# Mutations in an antibody Fv against a DUF2528 domain-containing protein

The target is a DUF2528 domain-containing protein from Gammaproteobacteria. The modelled site centres on a long, glycine-rich loop, bordered by aspartates and hydrophobic side chains.

Target sequence: MSDSTATENAIKRYIVKDTWKDFEVTLEVDHSILTEERATMINEFWMDHDDRLDQENGNVVRAVIRLAGTSLINTFLDGGASFSDTSTGDYVSSSFHDEEGWGGTIAGSAYGWCGIRVIAADVEQPSFDDVALVEVAL

Starting Fv: VH: QVQLQQWGAGLLKPSETLSLTCAVYGGLLKGSAYSWIRQPPGKGLEWIGEINSQRITTYNPSLKSRVTMSVDTSKNQFSLKVSSVTAADTAVYFCARTTWDPEDPAVWGKGTTVTVSS VL: QSVLTQPPSASGTPGQRVSISCSGSSSNIGGQYVWWYQQLPGTAPKLLIFNNDKRPSGVPDRFSGSKSGTSASLAISGLRSEDEADYYCAASDSSLLALVFGTGTKVTVL

Folding the sequences together gives this model.
């Protein structure tokens, strides 16, 4: 059981975090599903795929996980998202899977074709209380 | 309400190709995932493959070398081919929408009995 | 052998509770959704439970699903004669990249 390397190696959790702001999403990835072949297909669906690959030192699977987090944060910026419950996560994951380029839902699968499941997010919109007015010189 | 109607040749000789078609009524094939499942006489269900909402096919590894699924969106139909059949391929074959969604309820065809002569 | 194992049969009298187990592994039940299907004699299967414990509209609440670790269970409370059928669990398996059905359980109402 502690040598359940197949299980531990297969399913891993990641936090994709905005470098400059307190936005983050937590992803769970089944690496038995998100293979290098599938990750290559996802990465090459979008422009700038070589740049993404270079930034992850040639690791296309990491590039795709980072891209998924980027896409989710951008989606959440419209209305904000703050959740960690399974029900909301399952709904968000299904919606994400159906976005173009991510391969769609798969019957009976929590991870979809892409092998990525959304566990939690913290992408809060600022409130009036969170901002300040500062006059600056002309 | 979505309904599935299926048809195809029910009697085959060994080495022939099984070919089945499933038509979707009351909904669009384009927005949902669809599967083929078979059931040998007196036995359990065996998943053959799925074509999902983004037209990606996934096949049962034990059958993958002999199976092809295809889609005709203009006719709102999807099809199954199983090459090089043997008596082991004798079964009732079902087409189905196996995902669940409030707008896309799960639904199965009535089945097509396929017999491969020994 | 079989990826998802169920008992071959189960029985009860009207009004009783019957439970059907489904044993799998970390590559299927452990990490994926479990579905349950009912197949009445001579008919196509019908979805009873999706995503471990959710009921489609039209399925009575006396059918319930649960999952713990690498095992799942379907419970039928208030057993009725019309519940006499074959029941199959199903799950996606991430090692096979395939949907797998359980071995099936015949429920008999005595």
């Amino acid at each position: 059981m502690s040598d359940s390397t197949a299980t531990e190696n297969a399913i891993k959790r990641y936090i994709v975090k905005d470098t400059w702001k307190d936005f983050e999403v937590t992803l769970e990835v089944d690496h038995s599903i998100l293979t290098e072949e599938r990750a290559t297909m996802i990465n090459e669906f979008w422009m700038d795929h070589d740049d993404r690959l270079d930034q992850e030192n040639g690791n296309v699977v990491r590039a795709v996980i980072r891209l998924a987090g980027t896409s989710l944060i951008n989606t959440f910026l419209d209305g904000g998202a703050s959740f960690s419950d399974t029900s909301t996560g399952d709904y968000v994951s299904s919606s994400f899977h159906d976005e173009e380029g991510w391969g769609g839902t798969i019957a009976g699968s929590a991870y979809g074709w892409c092998g990525i499941r959304v566990i939690a997010a913290d992408v809060e919109q600022p409130s009036f209380d969170d901002v300040a007015l500062v006059e600056v010189a002309l | 309400q979505v309904q599935l109607q299926q048809w195809g040749a029910g009697l085959l000789k060994p080495s022939e190709t099984l070919s089945l078609t499933c038509a979707v009524y009351g909904g669009l094939l384009k927005g949902s995932a669809y599967s083929w499942i078979r059931q040998p006489p007196g036995k359990g269900l065996e998943w053959i493959g799925e074509i999902n909402s983004q037209r990606i096919t996934t096949y049962n590894p034990s059958l993958k070398s002999r199976v092809t699924m295809s889609v005709d969106t203009s006719k709102n139909q999807f099809s199954l081919k199983v090459s090089s059949v043997t008596a082991a391929d004798t079964a009732v074959y079902f087409c189905a929408r196996t995902t669940w969604d409030p707008e896309d309820p799960a639904v199965w065809g009535k089945g097509t009995t396929v017999t491969v002569s020994s | 052998q079989s990826v998802l194992t169920q008992p071959p049969s189960a029985s009860g009298t009207p009004g009783q509770r019957v439970s059907i187990s489904c044993s799998g592994s970390s590559s299927n039940i452990g990490g994926q959704y479990v579905w349950w299907y009912q197949q009445l004699p001579g008919t196509a299967p019908k979805l009873l439970i999706f995503n471990n414990d959710k009921r489609p509209s039209g399925v009575p609440d006396r059918f319930s699903g649960s999952k713990s670790g690498t095992s799942a269970s379907l419970a039928i409370s208030g057993l009725r004669s019309e519940d006499e059928a074959d029941y199959y669990c199903a799950a996606s398996d991430s090692s096979l990249l395939a949907l797998v059905f359980g071995t099936g359980t015949k429920v008999t109402v005595l």

All structures and outcomes here are computed predictions, and none is a laboratory measurement. Numbering is sequential along each chain, without an antibody numbering scheme. Binder residues are marked heavy-chain or light-chain, and unmarked residues belong to the target. Each design is made from the best design so far and compared with it, and mutations are carried forward only where stated.

1. With heavy-chain S53G and I56V, both in CDR-H2, predicted affinity decreases sharply from that of the starting Fv. Originally, the serine hydrogen-bonds to target D98 and the isoleucine rests against G103 and W113. The variant has no reliable placement on the target. Removing the hydroxyl, loosening the backbone or shortening the hydrophobic side chain could each be responsible.

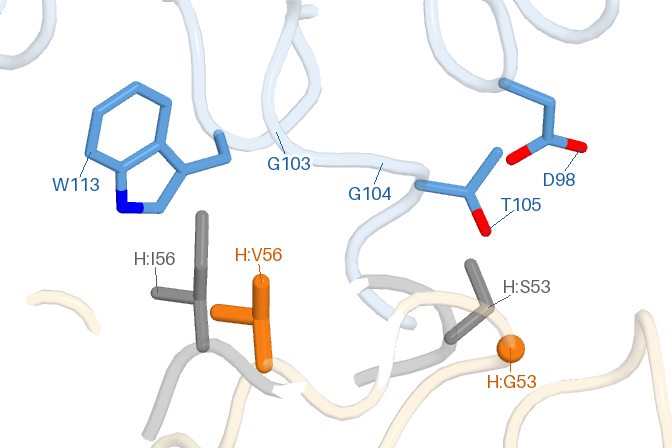
Heavy-chain S53G and I56V near target D98, G103 and W113, with old side chains in gray, new ones in orange and target residues in blue. Each close-up shows one of several predicted models, with close polar atoms joined by dashes; the description keeps to bonds found in a majority of the models.

2. The predicted effect of light-chain L97E on binding is strongly unfavorable. This CDR-L3 leucine lies against target I33, and with glutamate no dependable complex emerges. A carboxylate is probably a poor partner for this nonpolar surface, where it would shed water without meeting an opposite charge.

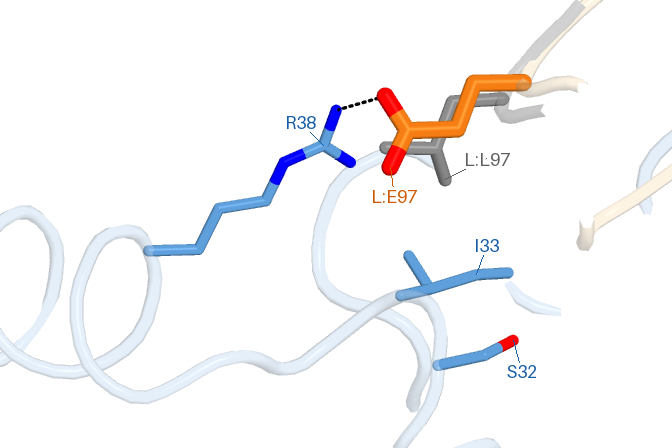
Light-chain L97E with target S32, I33 and R38.

3. The light-chain S26T variant is predicted to bind about as well as the starting Fv, and is not retained. The CDR-L1 serine hydrogen-bonds to and rests against target T7, whereas threonine only grazes it. This suggests that the contact near the target's N-terminus contributes little.

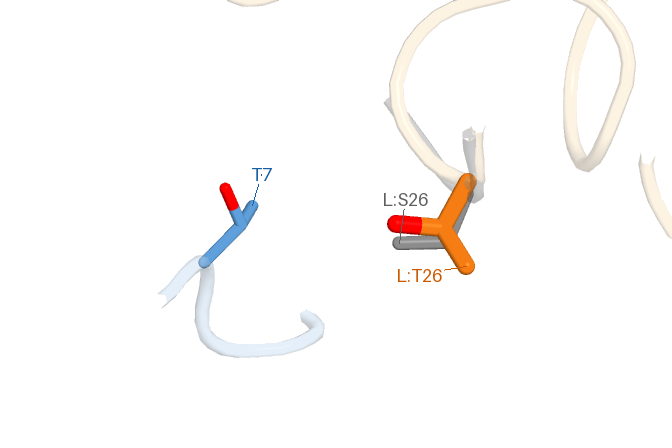
Light-chain S26T beside target T7.

4. Following light-chain S94F in CDR-L3, computed affinity falls steeply. Serine hydrogen-bonds to target D30 while fitting against I33. A phenyl ring cannot supply that bond and may be too large for the space, although the variant's structure is too uncertain to confirm either explanation.

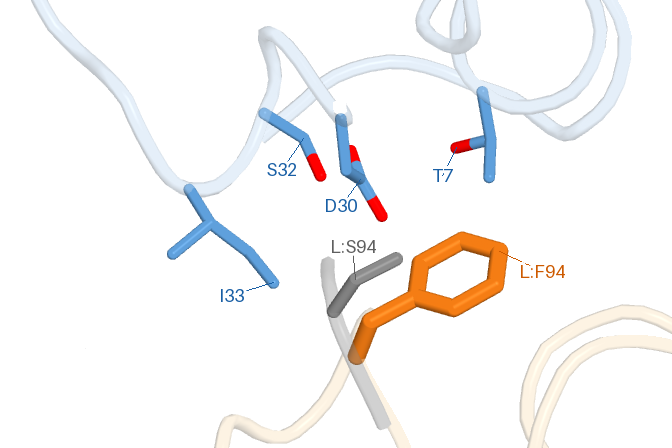
Light-chain S94F with target D30, S32 and I33.

5. Heavy-chain E50L, in CDR-H2, has a strongly adverse effect on modelled binding. The glutamate hydrogen-bonds to the backbone of target A107, within the long loop. Leucine has no polar group to take over this role, which may be why the Fv no longer docks convincingly.

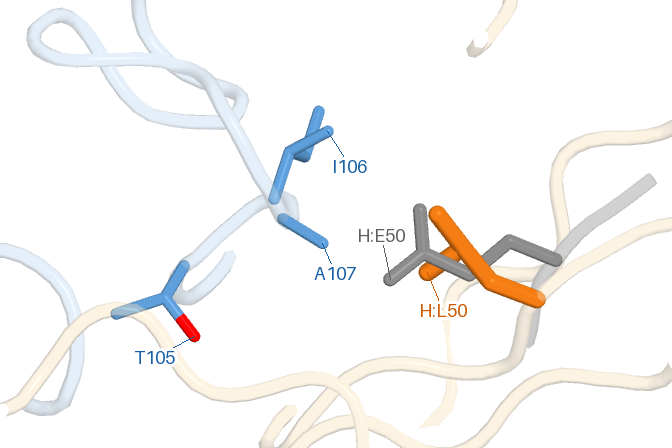
Heavy-chain E50L beside target T105, I106 and A107.

6. The heavy-chain N52A variant is expected to be a much weaker binder than the starting Fv. The CDR-H2 asparagine hydrogen-bonds to the backbone of target G103 and T105, and an amide suits a glycine-rich stretch whose main chain is easy to reach. Alanine presumably gives up this anchor, and its complex is poorly defined.

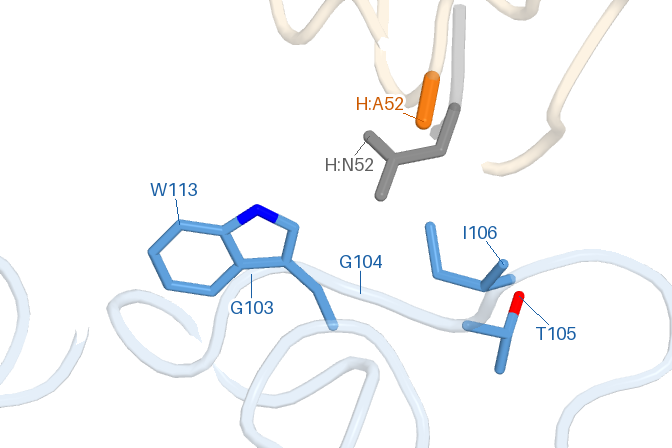
Heavy-chain N52A, laid onto the earlier design's pose, with target G103, G104 and T105.

7. With light-chain Q32Y and Y33L in CDR-L1, predicted affinity drops greatly. The glutamine hydrogen-bonds to target S109 and the A110 backbone and lies against Y111. The original tyrosine hydrogen-bonds to D90 and covers G108 through A110. No trustworthy arrangement is found for the variant. Lost polar contacts are a plausible cause, but the two mutations cannot be separated.

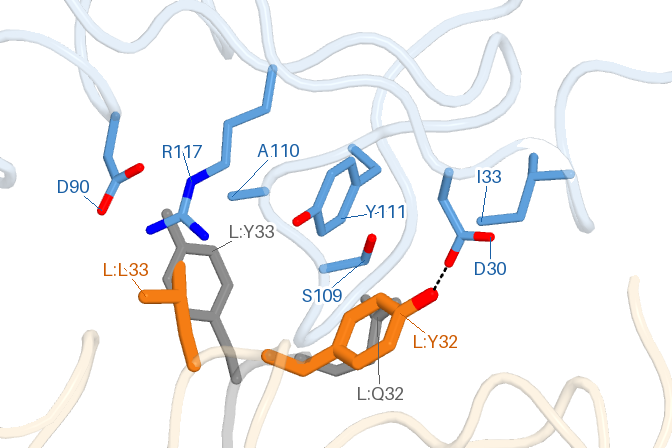
Light-chain Q32Y and Y33L with target D90, S109, A110 and Y111.

8. The predicted effect of light-chain S92F on binding is strongly favorable. Serine at this CDR-L3 position touches target G108 and S109. Phenylalanine keeps the S109 contact and reaches I33 and I106, so the ring probably fills a hydrophobic space between them that serine cannot span. The mutation is carried forward, and this becomes the best design so far.

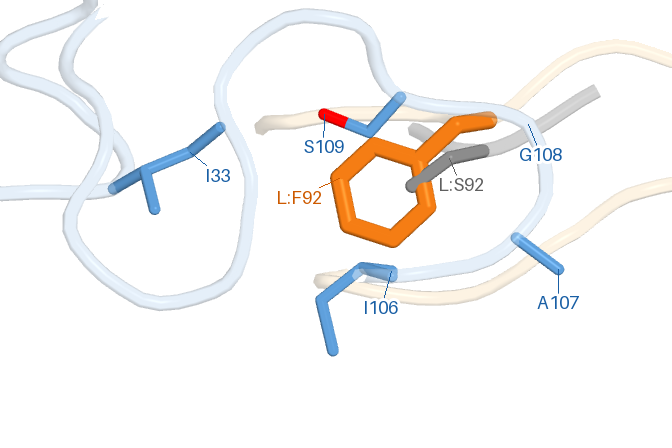
Light-chain S92F among target I33, I106, G108 and S109.

9. As a variant of that design, heavy-chain Q54R with light-chain L99Y is predicted to be a far weaker binder. The CDR-H2 glutamine hydrogen-bonds to the backbone of target D98, E99 and G103, while the CDR-L3 leucine only brushes A107. The glutamine appears to have more to lose, but the variant cannot be placed reliably, and this pair alone does not identify the cause.

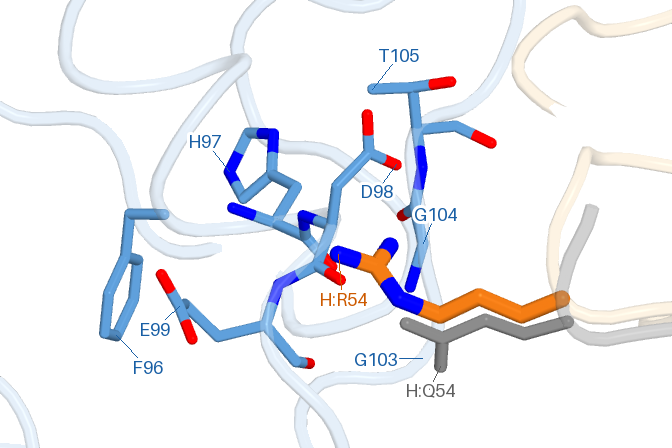
Heavy-chain Q54R, laid onto the earlier design's pose, with target D98, E99 and G103.

10. Following light-chain F92D, modelled affinity decreases sharply, and the complex becomes uncertain. The ring that contacts target I33, I106 and S109 gives way to a short, charged side chain. Both serine and aspartate fare much worse than phenylalanine here, consistent with a preference for nonpolar bulk.

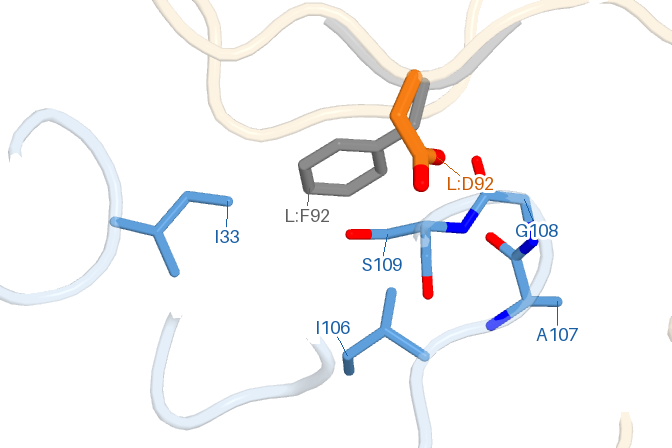
Light-chain F92D, laid onto the earlier design's pose, with target I33, I106 and S109.

11. Together, light-chain G31M and Y33Q in CDR-L1 are strongly unfavorable for predicted binding. Methionine settles against target I11, which glycine hardly reaches. Glutamine keeps the tyrosine's hydrogen bond to D90 and its contact with A110, but loses the packing against D90 and a hydrogen bond to R117 present in the best design so far. The Fv also shifts on the target. Loss of the aromatic side chain may outweigh the new contact, though replacing glycine could itself disturb the loop.

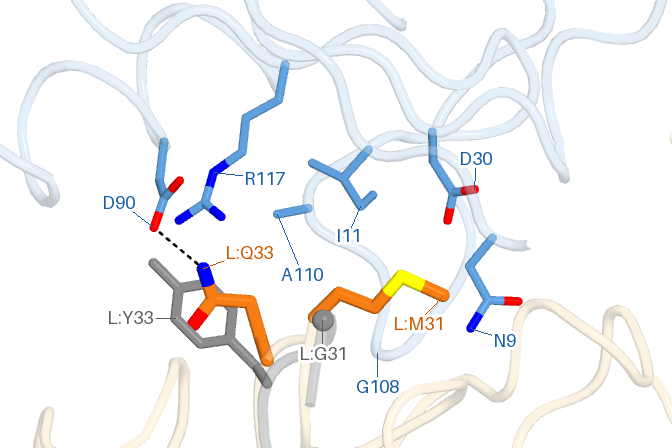
Light-chain G31M and Y33Q with target I11, D90, A110 and R117.

12. The variant with heavy-chain Q54R alone is computed to bind much more weakly than the best design so far, and has no well-defined docking. This mutation is therefore enough to produce a loss like that in design 9. Glutamine lies against target G103 and G104 and bonds to the backbone of D98 and E99, rather than to their carboxylates. The longer, charged arginine probably cannot reproduce that fit, despite the acidic neighbours.

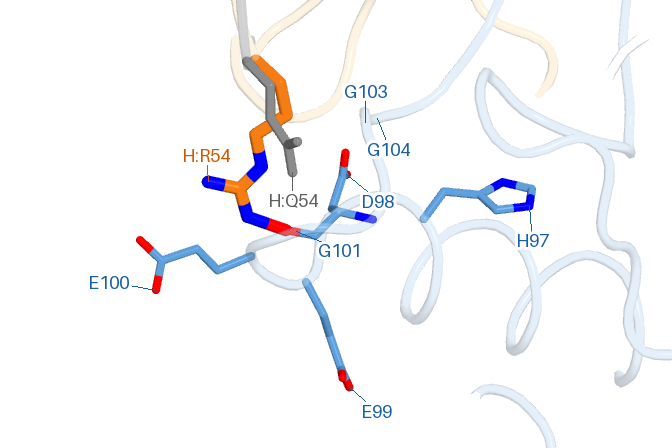
Heavy-chain Q54R with target D98, E99, G103 and G104.

13. With heavy-chain E50T and light-chain S26A, predicted affinity decreases. Threonine touches target A107 but lacks the glutamate's hydrogen bond to its backbone. Alanine gives up the serine's bond, now to the S4 backbone, and only skims N9. New contacts from heavy-chain W100 to target S109 and A110 do not compensate. Designs 3 and 5 point to the glutamate as the likelier source of the loss, without proving it.

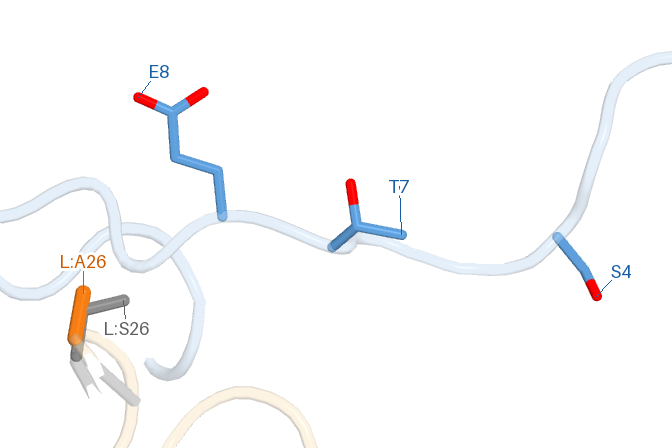
Light-chain S26A near target S4, T7 and E8.

14. The combined effect of light-chain S94R and S95G on modelled binding is unfavorable. Arginine forms a salt bridge with target D30, replacing the serine's hydrogen bond and its contact with I33, while glycine loses a faint contact with T7. Elsewhere, light-chain Q32 loses its bond to target S109, and light-chain L97 leaves target I33. The salt bridge thus seems to come with a poorer surrounding fit, to which either mutation may contribute.

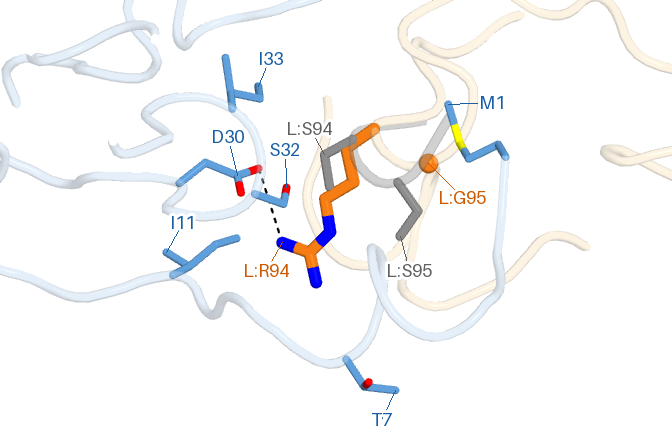
Light-chain S94R and S95G with target T7, D30 and I33.

15. The variant combining heavy-chain Q54N and light-chain F92D is predicted to be a far weaker binder, with no credible bound arrangement. Asparagine keeps an amide but may be too short to reach the target backbone at D98, E99 and G103. However, the aspartate removes the ring between I33 and I106 and is already very damaging alone, so the effect of asparagine remains unknown.

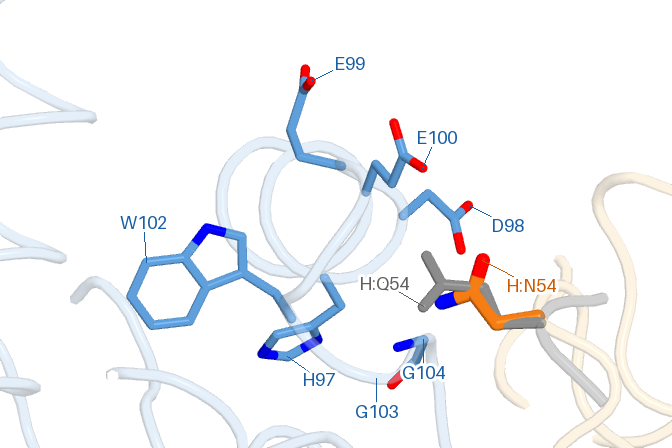
Heavy-chain Q54N, laid onto the earlier design's pose, with target D98, E99 and G103.

16. With heavy-chain T58I in CDR-H2 and light-chain L99F in CDR-L3, predicted affinity increases. Threonine makes no steady contact with the target, whereas isoleucine rests against I106. Leucine only grazes A107, whereas phenylalanine lies against G108, where the absence of a side chain can leave room for a flat ring. Added nonpolar contact probably explains the gain, although neither mutation is tested alone. Both are kept.

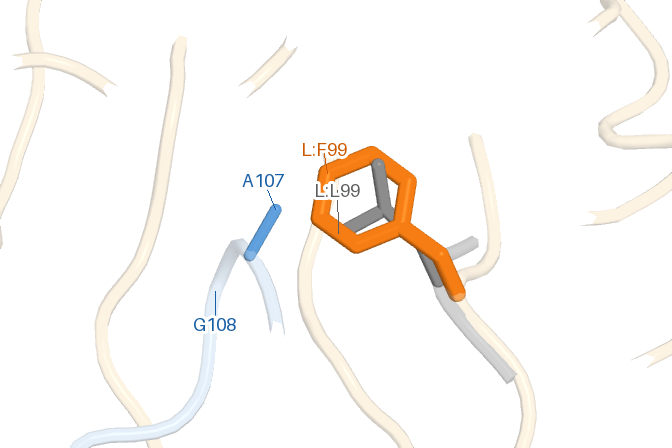
Light-chain L99F beside target A107 and G108.

Design 16 is the best overall, carrying heavy-chain T58I and light-chain S92F and L99F. Its predicted binding is far better than that of the starting Fv, and its interface is modelled with moderate confidence.

Final Fv: VH: QVQLQQWGAGLLKPSETLSLTCAVYGGLLKGSAYSWIRQPPGKGLEWIGEINSQRITIYNPSLKSRVTMSVDTSKNQFSLKVSSVTAADTAVYFCARTTWDPEDPAVWGKGTTVTVSS VL: QSVLTQPPSASGTPGQRVSISCSGSSSNIGGQYVWWYQQLPGTAPKLLIFNNDKRPSGVPDRFSGSKSGTSASLAISGLRSEDEADYYCAAFDSSLLAFVFGTGTKVTVL

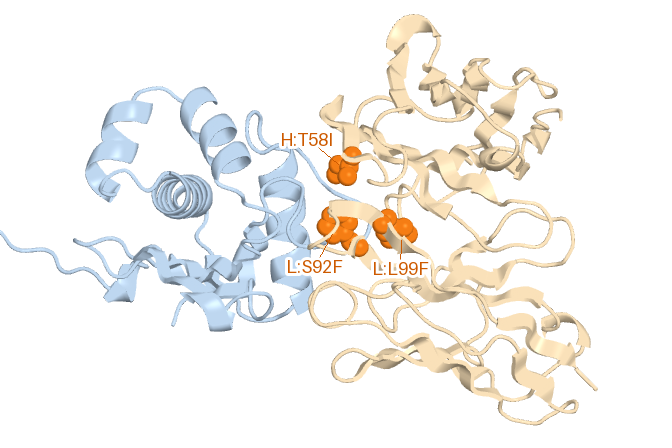
The final complex, with the target in pale blue, the binder in pale orange, and heavy-chain T58I and light-chain S92F and L99F as orange spheres.

The predictions favor a binder that hydrogen-bonds to the backbone of the target's long loop and covers the nonpolar surface beside it. The backbone bonds come from a carboxylate at heavy-chain E50 and amides at heavy-chain N52 and Q54. Around them, heavy-chain S53 and light-chain Y33 and S94 offer hydroxyls to target D98, D90 and D30, respectively, and light-chain Q32 bonds to target D30 and S109. Of these surrounding positions, only light-chain S94 is tested alone.

The clearest predicted gain comes from an aromatic ring at light-chain position 92, between target I33 and I106. Hydrophobic side chains at light-chain L97 and heavy-chain I56, and the jointly introduced heavy-chain I58 and light-chain F99, extend this packing. The predictions disfavor negative charge beside the target's isoleucines, bulky replacements for light-chain S94, arginine at heavy-chain position 54, and new contacts gained at the expense of the hydrogen bonds along the loop.